Designing a minibinder against a Nudix hydrolase domain

A glutamate interrupts a run of greasy side chains on one strand of the target, a Nudix hydrolase domain-containing protein. That strand, with a nearby helix and its flanking loops, forms the site for a 63-residue minibinder. Every structure and every change in binding described here comes from computer prediction, with nothing measured at the bench.

Target sequence: MPPPRPPAIRPLALCVFREGDRILVAHVVDRRGGALYHRPLGGGVEFGETAAAAVRREVREELGAEITDVALLGVLENLFVYEGEPRHEIVFVFDARLADAALYARDALPVTEEGDGWSDARWVALAEFAAGRERLVPGGLLELLGGR

Starting binder: MDFDDLSDEEKIERLRRLAEEAGDRIDEEALTRIQREVVEVLPGMQVTLVFWPEGEIRLFLYR

Here is the predicted structure of the unmutated complex.
């Protein structure tokens, strides 16, 4: 019986858009149908693709939007167990601007996504996450956004 | 007392202290030990390393 393949490390690229003290996040449902939480837009980095390119691609796919002023905010390395399986993620977190300024005036932006559990993207105040009233993922993101 | 002899709570506390002591620059050997010990021994925890572009690195543990 061949040995099982080792778990893979998943590179992710996420993009933070700020408007005042608010960030644009989508609502994400846990695969077990449990807790609701919020995450910036983005997704997996594909083979041969830089993290910055992945963020541009994902925002095009999810919002149909272009971005400018892309800058790295930091990197998160997350190790955890999900549904009984070890997970290892390397998350490149970028700051950027939506090229179309009209998008900042909308309360919600439709998100195109192939998976289940995604909602519209909405502007949420960082204070909601800091107070624990809303959950921000991935772990470490709030720390990165709130400084040291 | 050897790290492997510690209770889970003592291991978590030791790892938090290592992360705090690392401050802006994490020792590669400490990082390797943290990754091995937390993921393999302490299921139900999430380990997060935050890397700022200026070079600061901090460890956070979540339940």
């Amino acid at each position: 019986m061949p040995p099982p393949r080792p778990p893979a490390i998943r590179p992710l690229a996420l993009c933070v858009f700020r408007e005042g003290d608010r960030i644009l996040v989508a609502h994400v449902v846990d695969r077990r149908g449990g807790a609701l939480y919020h995450r910036p837009l983005g997704g997996g980095v594909e083979f041969g693709e830089t993290a910055a390119a992945a963020v541009r691609r994902e925002v095009r796919e999810e919002l149909g939007a272009e971005i400018t002023d892309v800058a790295l905010l930091g990197v998160l390395e997350n190790l955890f167990v999900y549904e009984g399986e070890p997970r290892h993620e390397i998350v490149f977190v970028f700051d950027a601007r939506l090229a179309d300024a009209a998008l900042y005036a909308r309360d919600a932006l439709p998100v195109t996504e192939e998976g289940d559990g995604w909602s519209d993207a909405r502007w949420v105040a960082l204070a909601e996450f800091a107070a624990g009233r809303e959950r921000l993922v991935p772990g470490g993101l709030l720390e990165l956004l709130g400084g040291r | 007392m050897d790290f492997d002899d510690l209770s889970d709570e003592e291991k978590i506390e030791r790892l938090r202290r290592l992360a705090e002591e690392a401050g802006d620059r994490i020792d590669e050997e400490a990082l390797t030990r943290i990754q091995r010990e937390v993921v393999e021994v302490l299921p139900g925890m999430q380990v997060t390393l935050v890397f700022w572009p200026e070079g600061e690195i901090r460890l956070f543990l979540y339940r």

In the starting model, the binder's first strand pairs with the target's, through backbone hydrogen bonds from Val47, Leu49 and Phe51 to target Leu79, Glu77 and Val75, respectively. Binder Val50, Trp52, Glu56, Phe60 and Tyr62 face the target's tail, between Gly139 and Arg148.

Round 1. Gln35Met is predicted to bind much more tightly. This position, on the binder's second helix, touches target Leu79 before and after, and a flexible nonpolar side chain probably suits that leucine better than an amide does. The gain comes even though binder Gln46 loses its hydrogen bond to target Asn78. Met35 is carried forward.

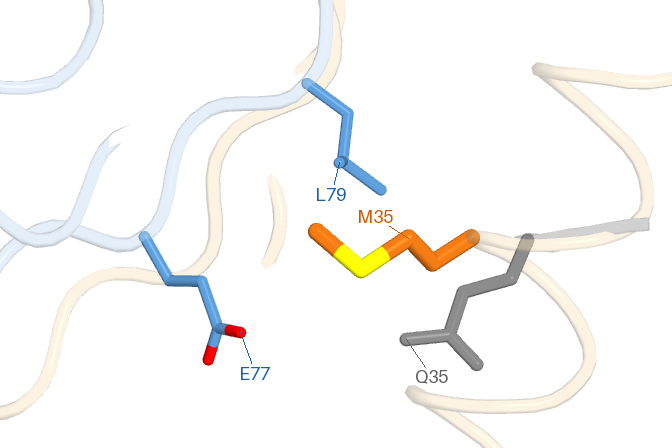
Gln35Met near target Glu77 and Leu79, with the old binder laid onto the new pose; in the close-ups, old side chains are gray, new ones orange and target residues blue. Here and below, any dashes link polar atoms that lie close in one sampled model; the text counts only contacts that most of the models share.

Round 2. Pro43Ile, Phe51Lys and Glu56Asp together sharply reduce predicted binding. Binder Pro43 only grazed target Val81, but Phe51 lay against Val75, and Glu56 formed a salt bridge with Arg148. The variant cannot be placed reliably, so there are no new contacts to read and no substitution can be singled out.

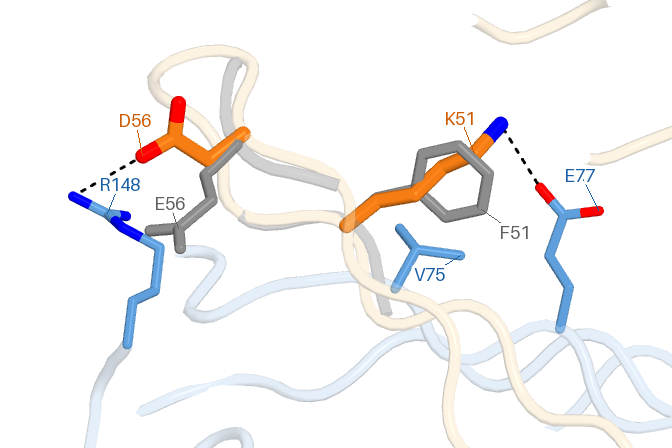
Phe51Lys and Glu56Asp with target Val75, Glu77 and Arg148.

Round 3. With Glu56Lys, Phe60Gln and Tyr62Phe, all on the binder's second strand, predicted affinity falls. Lys56 gives up the bridge to target Arg148, while Gln60 still meets Glu143. Phe62, lacking a hydroxyl, loses the hydrogen bonds to Glu143 and the Gly140 backbone. These polar losses may outweigh a new salt bridge from binder Arg58 to Glu143.

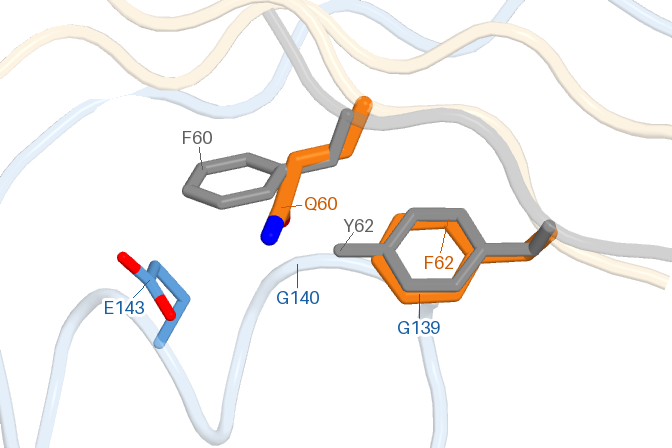
Tyr62Phe and Phe60Gln beside target Gly139, Gly140 and Glu143.

Round 4. Met35Leu, Phe51Asn and Phe60Met are predicted to be very damaging, and no dependable pose emerges. The original side chains covered target Leu79, Val75 and Glu143, respectively. Losing both aromatic rings could strip away useful packing, but the effect of the leucine cannot be separated from that.

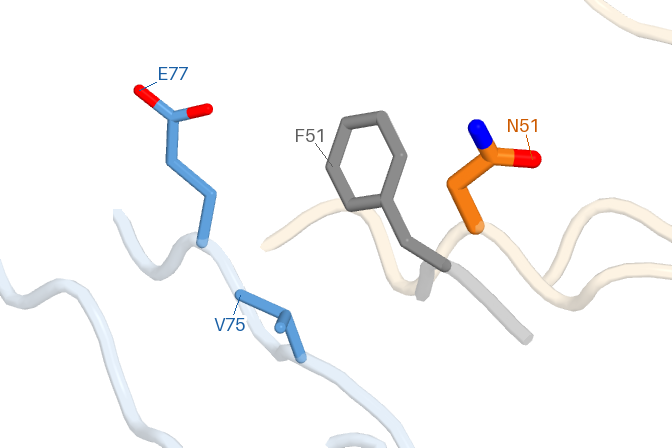
Phe51Asn near target Val75 and Glu77, with the variant laid onto the earlier design's pose.

Round 5. Pro53Leu is predicted to bind far more weakly, leaving the binder's position uncertain. The proline sits in the loop after the binder's first strand and touches target Leu73. Leucine ought to suit such a neighbour, so the contacts offer no explanation; in this sequence, the loop may depend on proline's rigidity.

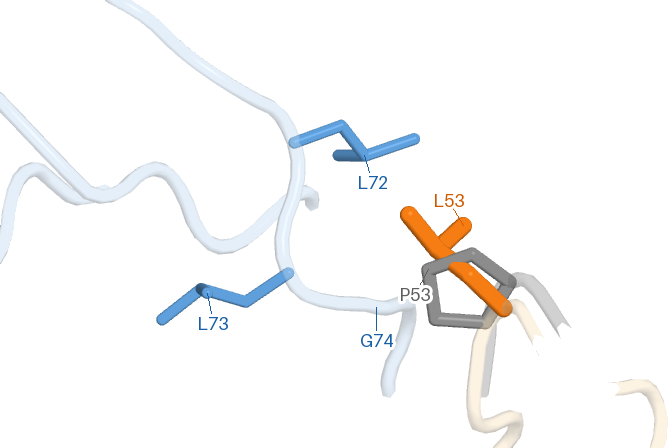
Pro53Leu next to target Leu72, Leu73 and Gly74.

Round 6. Glu20Arg, Val50Ala and Trp52Phe lower predicted affinity. Binder position 20 makes no lasting contact with the target either way. Val50 nestled among target Leu76, Gly140 and Leu144, whereas alanine merely brushes Val75 and Leu76. Phe52 keeps Leu144 but trades Arg148 for Glu143. Thinner packing from the two smaller side chains is the likely cost.

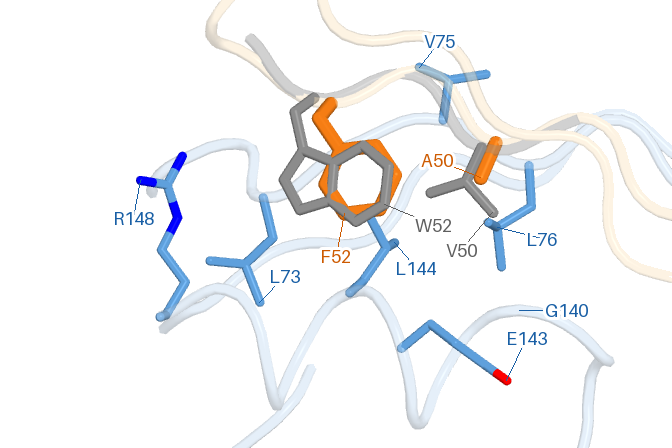
Trp52Phe and Val50Ala among target residues including Leu76, Gly140, Leu144 and Arg148.

Round 7. Val47Thr is predicted to be damaging. Threonine preserves the strand pairing and adds a hydrogen bond to the backbone of target Leu79, but loses valine's nonpolar contact with that residue. The two side chains are nearly the same shape, which suggests that a methyl group serves better here than a hydroxyl.

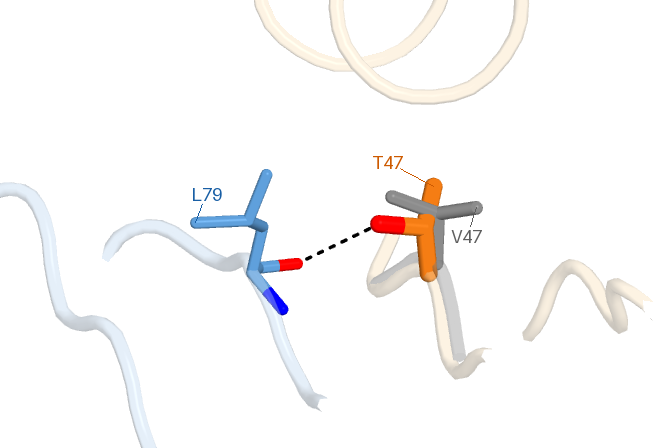
Val47Thr against target Leu79.

Round 8. For Val47Ile with Leu49Ile, predicted binding is greatly reduced, and the model cannot settle on a complex. Both binder positions belong to the paired strand, opposite target Leu79 and Glu77. Isoleucine normally suits strands, so the added bulk at 47 or the shifted branch at 49 may be hard to accommodate.

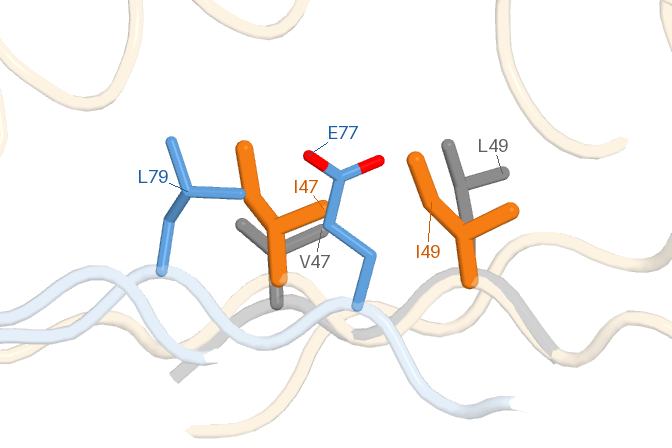
Val47Ile and Leu49Ile opposite target Glu77 and Leu79.

Round 9. Gln46Lys, Phe51Tyr and Tyr62Ser give a design predicted to bind more weakly. Tyr51 keeps its contacts with target Val75 and gains a hydrogen bond to Glu77. However, Lys46 brings a positive charge close to target Arg135, and Ser62 abandons Gly139, Gly140 and Glu143. Repulsion and lost contact could both contribute, as could binder Val47 no longer packing against Leu79.

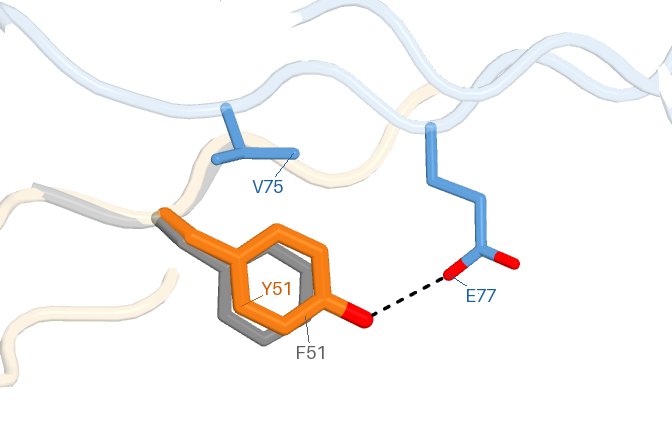
Phe51Tyr with target Val75 and Glu77.

Round 10. Val50Phe makes predicted affinity fall steeply, with no trustworthy pose remaining. The valine fits between target Leu76, Gly140 and Leu144, where a phenyl ring is probably too large. Taken with the alanine in round 6, this suggests a space sized for a compact side chain.

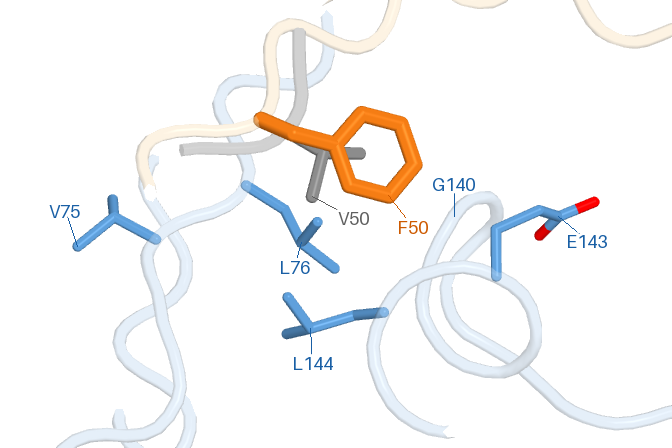
Val50Phe amid target Val75, Leu76, Gly140, Glu143 and Leu144.

Round 11. Leu49Met reduces predicted binding. The backbone hydrogen bond to target Glu77 survives, and binder Gln46 regains its bond to Asn78, but Val47 loses its packing against Leu79. As in rounds 7 and 9, loss of that contact accompanies a poorer prediction, so Leu49 may help hold its neighbour in place.

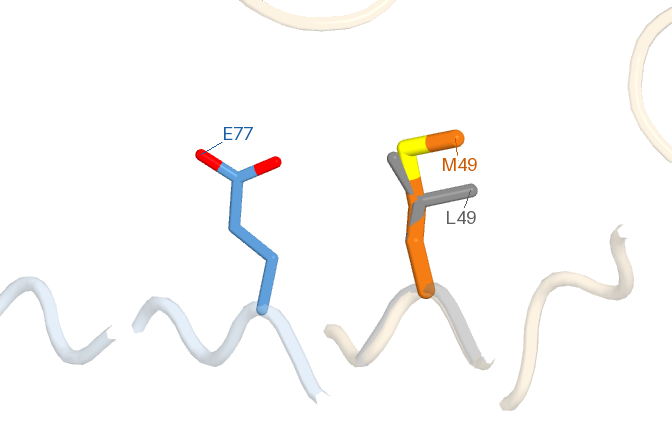
Leu49Met opposite target Glu77.

Round 12. Phe51Arg, Trp52Tyr and Pro53Leu improve predicted binding, and all three join Met35 in the best design so far. Arg51 retains the backbone bond and packing with target Val75 while adding a salt bridge to Glu77. Tyr52 still lies against Leu144 and Arg148, and Leu53 reaches Leu72 as well as Leu73. The new charge pair is an attractive explanation, but it is not isolated, and Lys51 belonged to a poor combination in round 2. Leu53 alone was predicted to be very damaging, so its effect evidently depends on its neighbours.

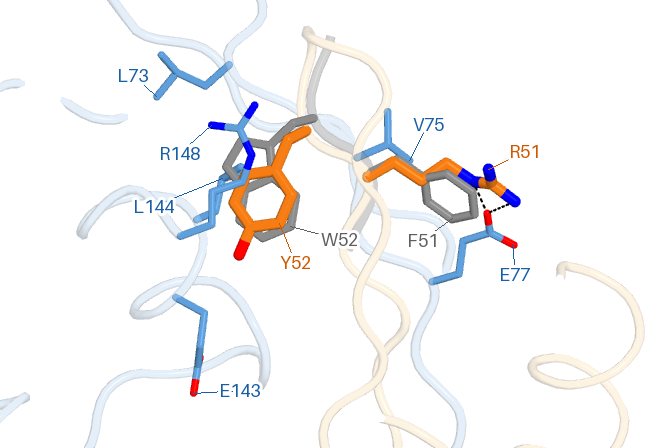
Phe51Arg and Trp52Tyr with target residues including Val75, Glu77, Leu144 and Arg148.

Round 13. Glu56Ala is predicted to bind much more weakly. Alanine cannot form the salt bridge that this second-strand position made with target Arg148. With no reliable model of the variant, though, the contacts cannot show whether that loss is the cause.

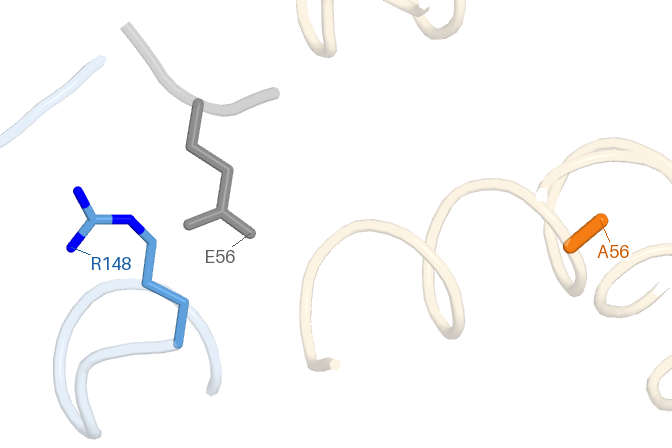
Glu56Ala near target Arg148, with the variant laid onto the earlier design's pose.

Round 14. Glu56Ser leaves predicted binding essentially unchanged. Serine also gives up target Arg148 and finds no other steady partner, so the missing bridge cannot by itself explain the alanine result. Perhaps a polar residue helps the binder's local structure here. Glu56 stays.

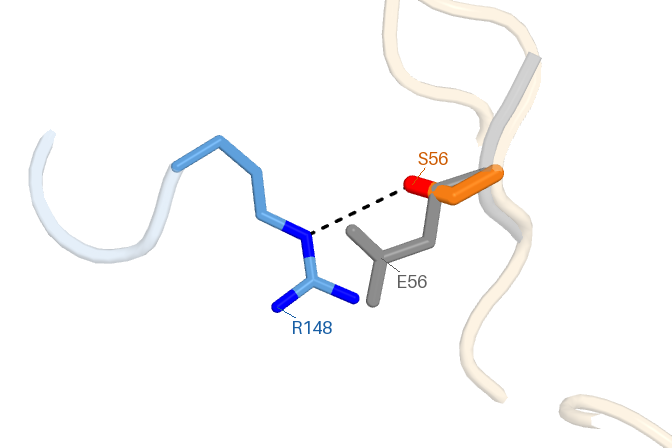
Glu56Ser near target Arg148.

Round 15. With Gly44Glu and Gln46Glu, predicted affinity rises, and both are kept. Glu44, in a binder loop, only skims target Val81. Glu46 maintains the contact with Phe80 and adds a salt bridge to Arg135 and hydrogen bonds to Asn78 and the Gly139 backbone. An acid thus complements the arginine that faced a like charge in round 9. Glu46 looks the likelier contributor, although it is not tested alone.

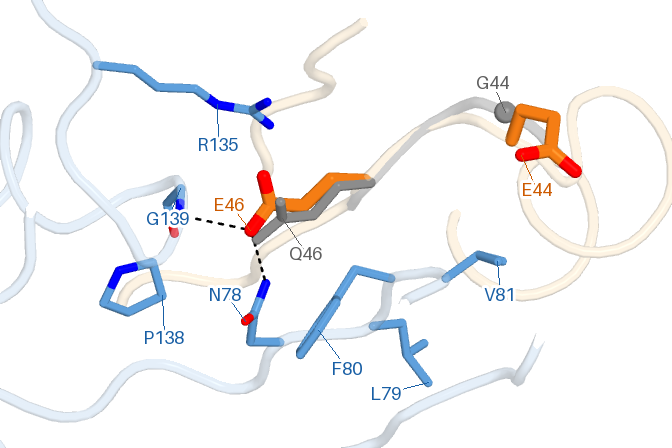
Gln46Glu and Gly44Glu with target residues including Asn78, Phe80, Val81, Arg135 and Gly139.

Round 16. Asp4Glu, Arg16Lys and Arg17Glu are predicted to be strongly damaging. None of these positions, in the binder's opening loop and first helix, holds a contact with the target before or after. The interface does not explain the result; reversing the charge at 17 might disturb the binder's own fold.

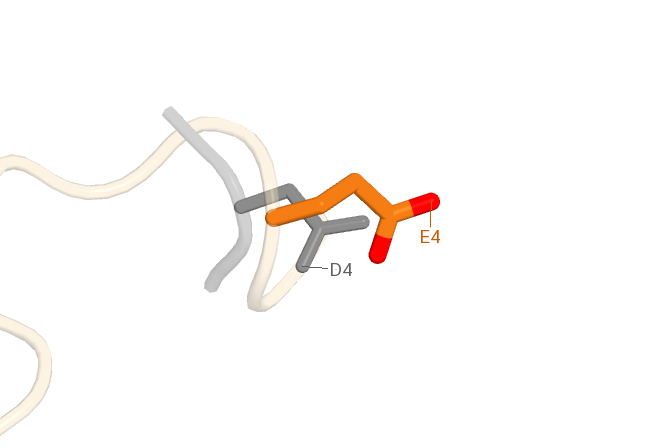
Asp4Glu, with no target residue close enough to be drawn.

Round 17. Glu46Gln, Tyr52His and Glu56Leu bring a large fall in predicted affinity and no credible pose. They remove the acids paired with target Arg135 and Arg148 and shrink the ring that covered Leu144, Gly147 and Arg148. Gln46 was present in earlier well-placed designs, so it is unlikely to be the whole cause.

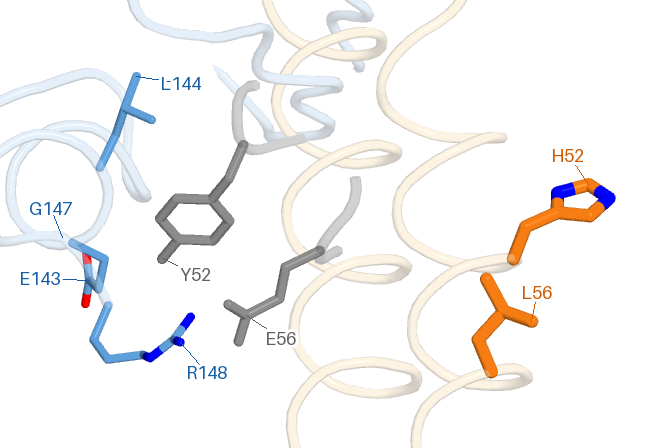
Tyr52His and Glu56Leu near target Glu143, Leu144, Gly147 and Arg148, with the variant laid onto the earlier design's pose.

Round 18. Arg16Lys, Thr32Ile and Glu37Lys are predicted to be tolerated, with no clear gain, and are not kept. These positions on the binder's helices have no steady target partners, although Tyr52 slips away from target Gly147 and Tyr62 loses its packing against Gly140. Since Lys16 is accepted here, suspicion for round 16 shifts toward the other two substitutions.

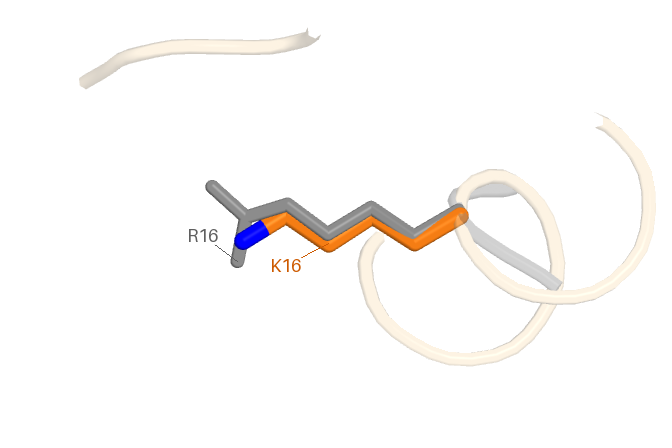
Arg16Lys, with no target residue near enough to be shown.

The best design overall is that of round 15, carrying Gln35Met, Gly44Glu, Gln46Glu, Phe51Arg, Trp52Tyr and Pro53Leu. Its interface is modelled with confidence, and it is predicted to bind far more tightly than the starting design.

Final binder: MDFDDLSDEEKIERLRRLAEEAGDRIDEEALTRIMREVVEVLPEMEVTLVRYLEGEIRLFLYR

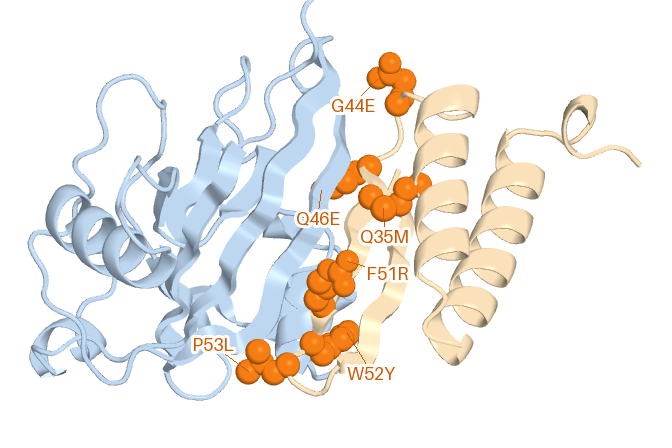
The whole final complex, with the target pale blue, the binder pale orange and side chains that differ from the start as orange spheres.

Against this target, the predictions favor a binder strand that pairs with the backbone of Val75, Glu77 and Leu79, supported by closely fitted nonpolar side chains. Binder Met35 and Val47 cover target Leu79, position 49 does best as leucine, and Val50 fills the space by target Leu76, Gly140 and Leu144. Around this core they favor complementary charges, with binder Glu46 facing target Arg135 and Arg51 facing Glu77, though both are supported only in combinations. The best design also sets an aromatic ring at 52 against target Leu144 and uses Tyr62 to hydrogen-bond with Gly140 and Glu143. Binder position 56 accepts glutamate or serine.

The predictions argue against a hydroxyl at binder position 47, a bulky ring at 50, alanine at 56, and Leu53 without the accompanying changes at 51 and 52. More tentatively, they discourage shrinking Val50, replacing Tyr62, or placing a positive charge near target Arg135.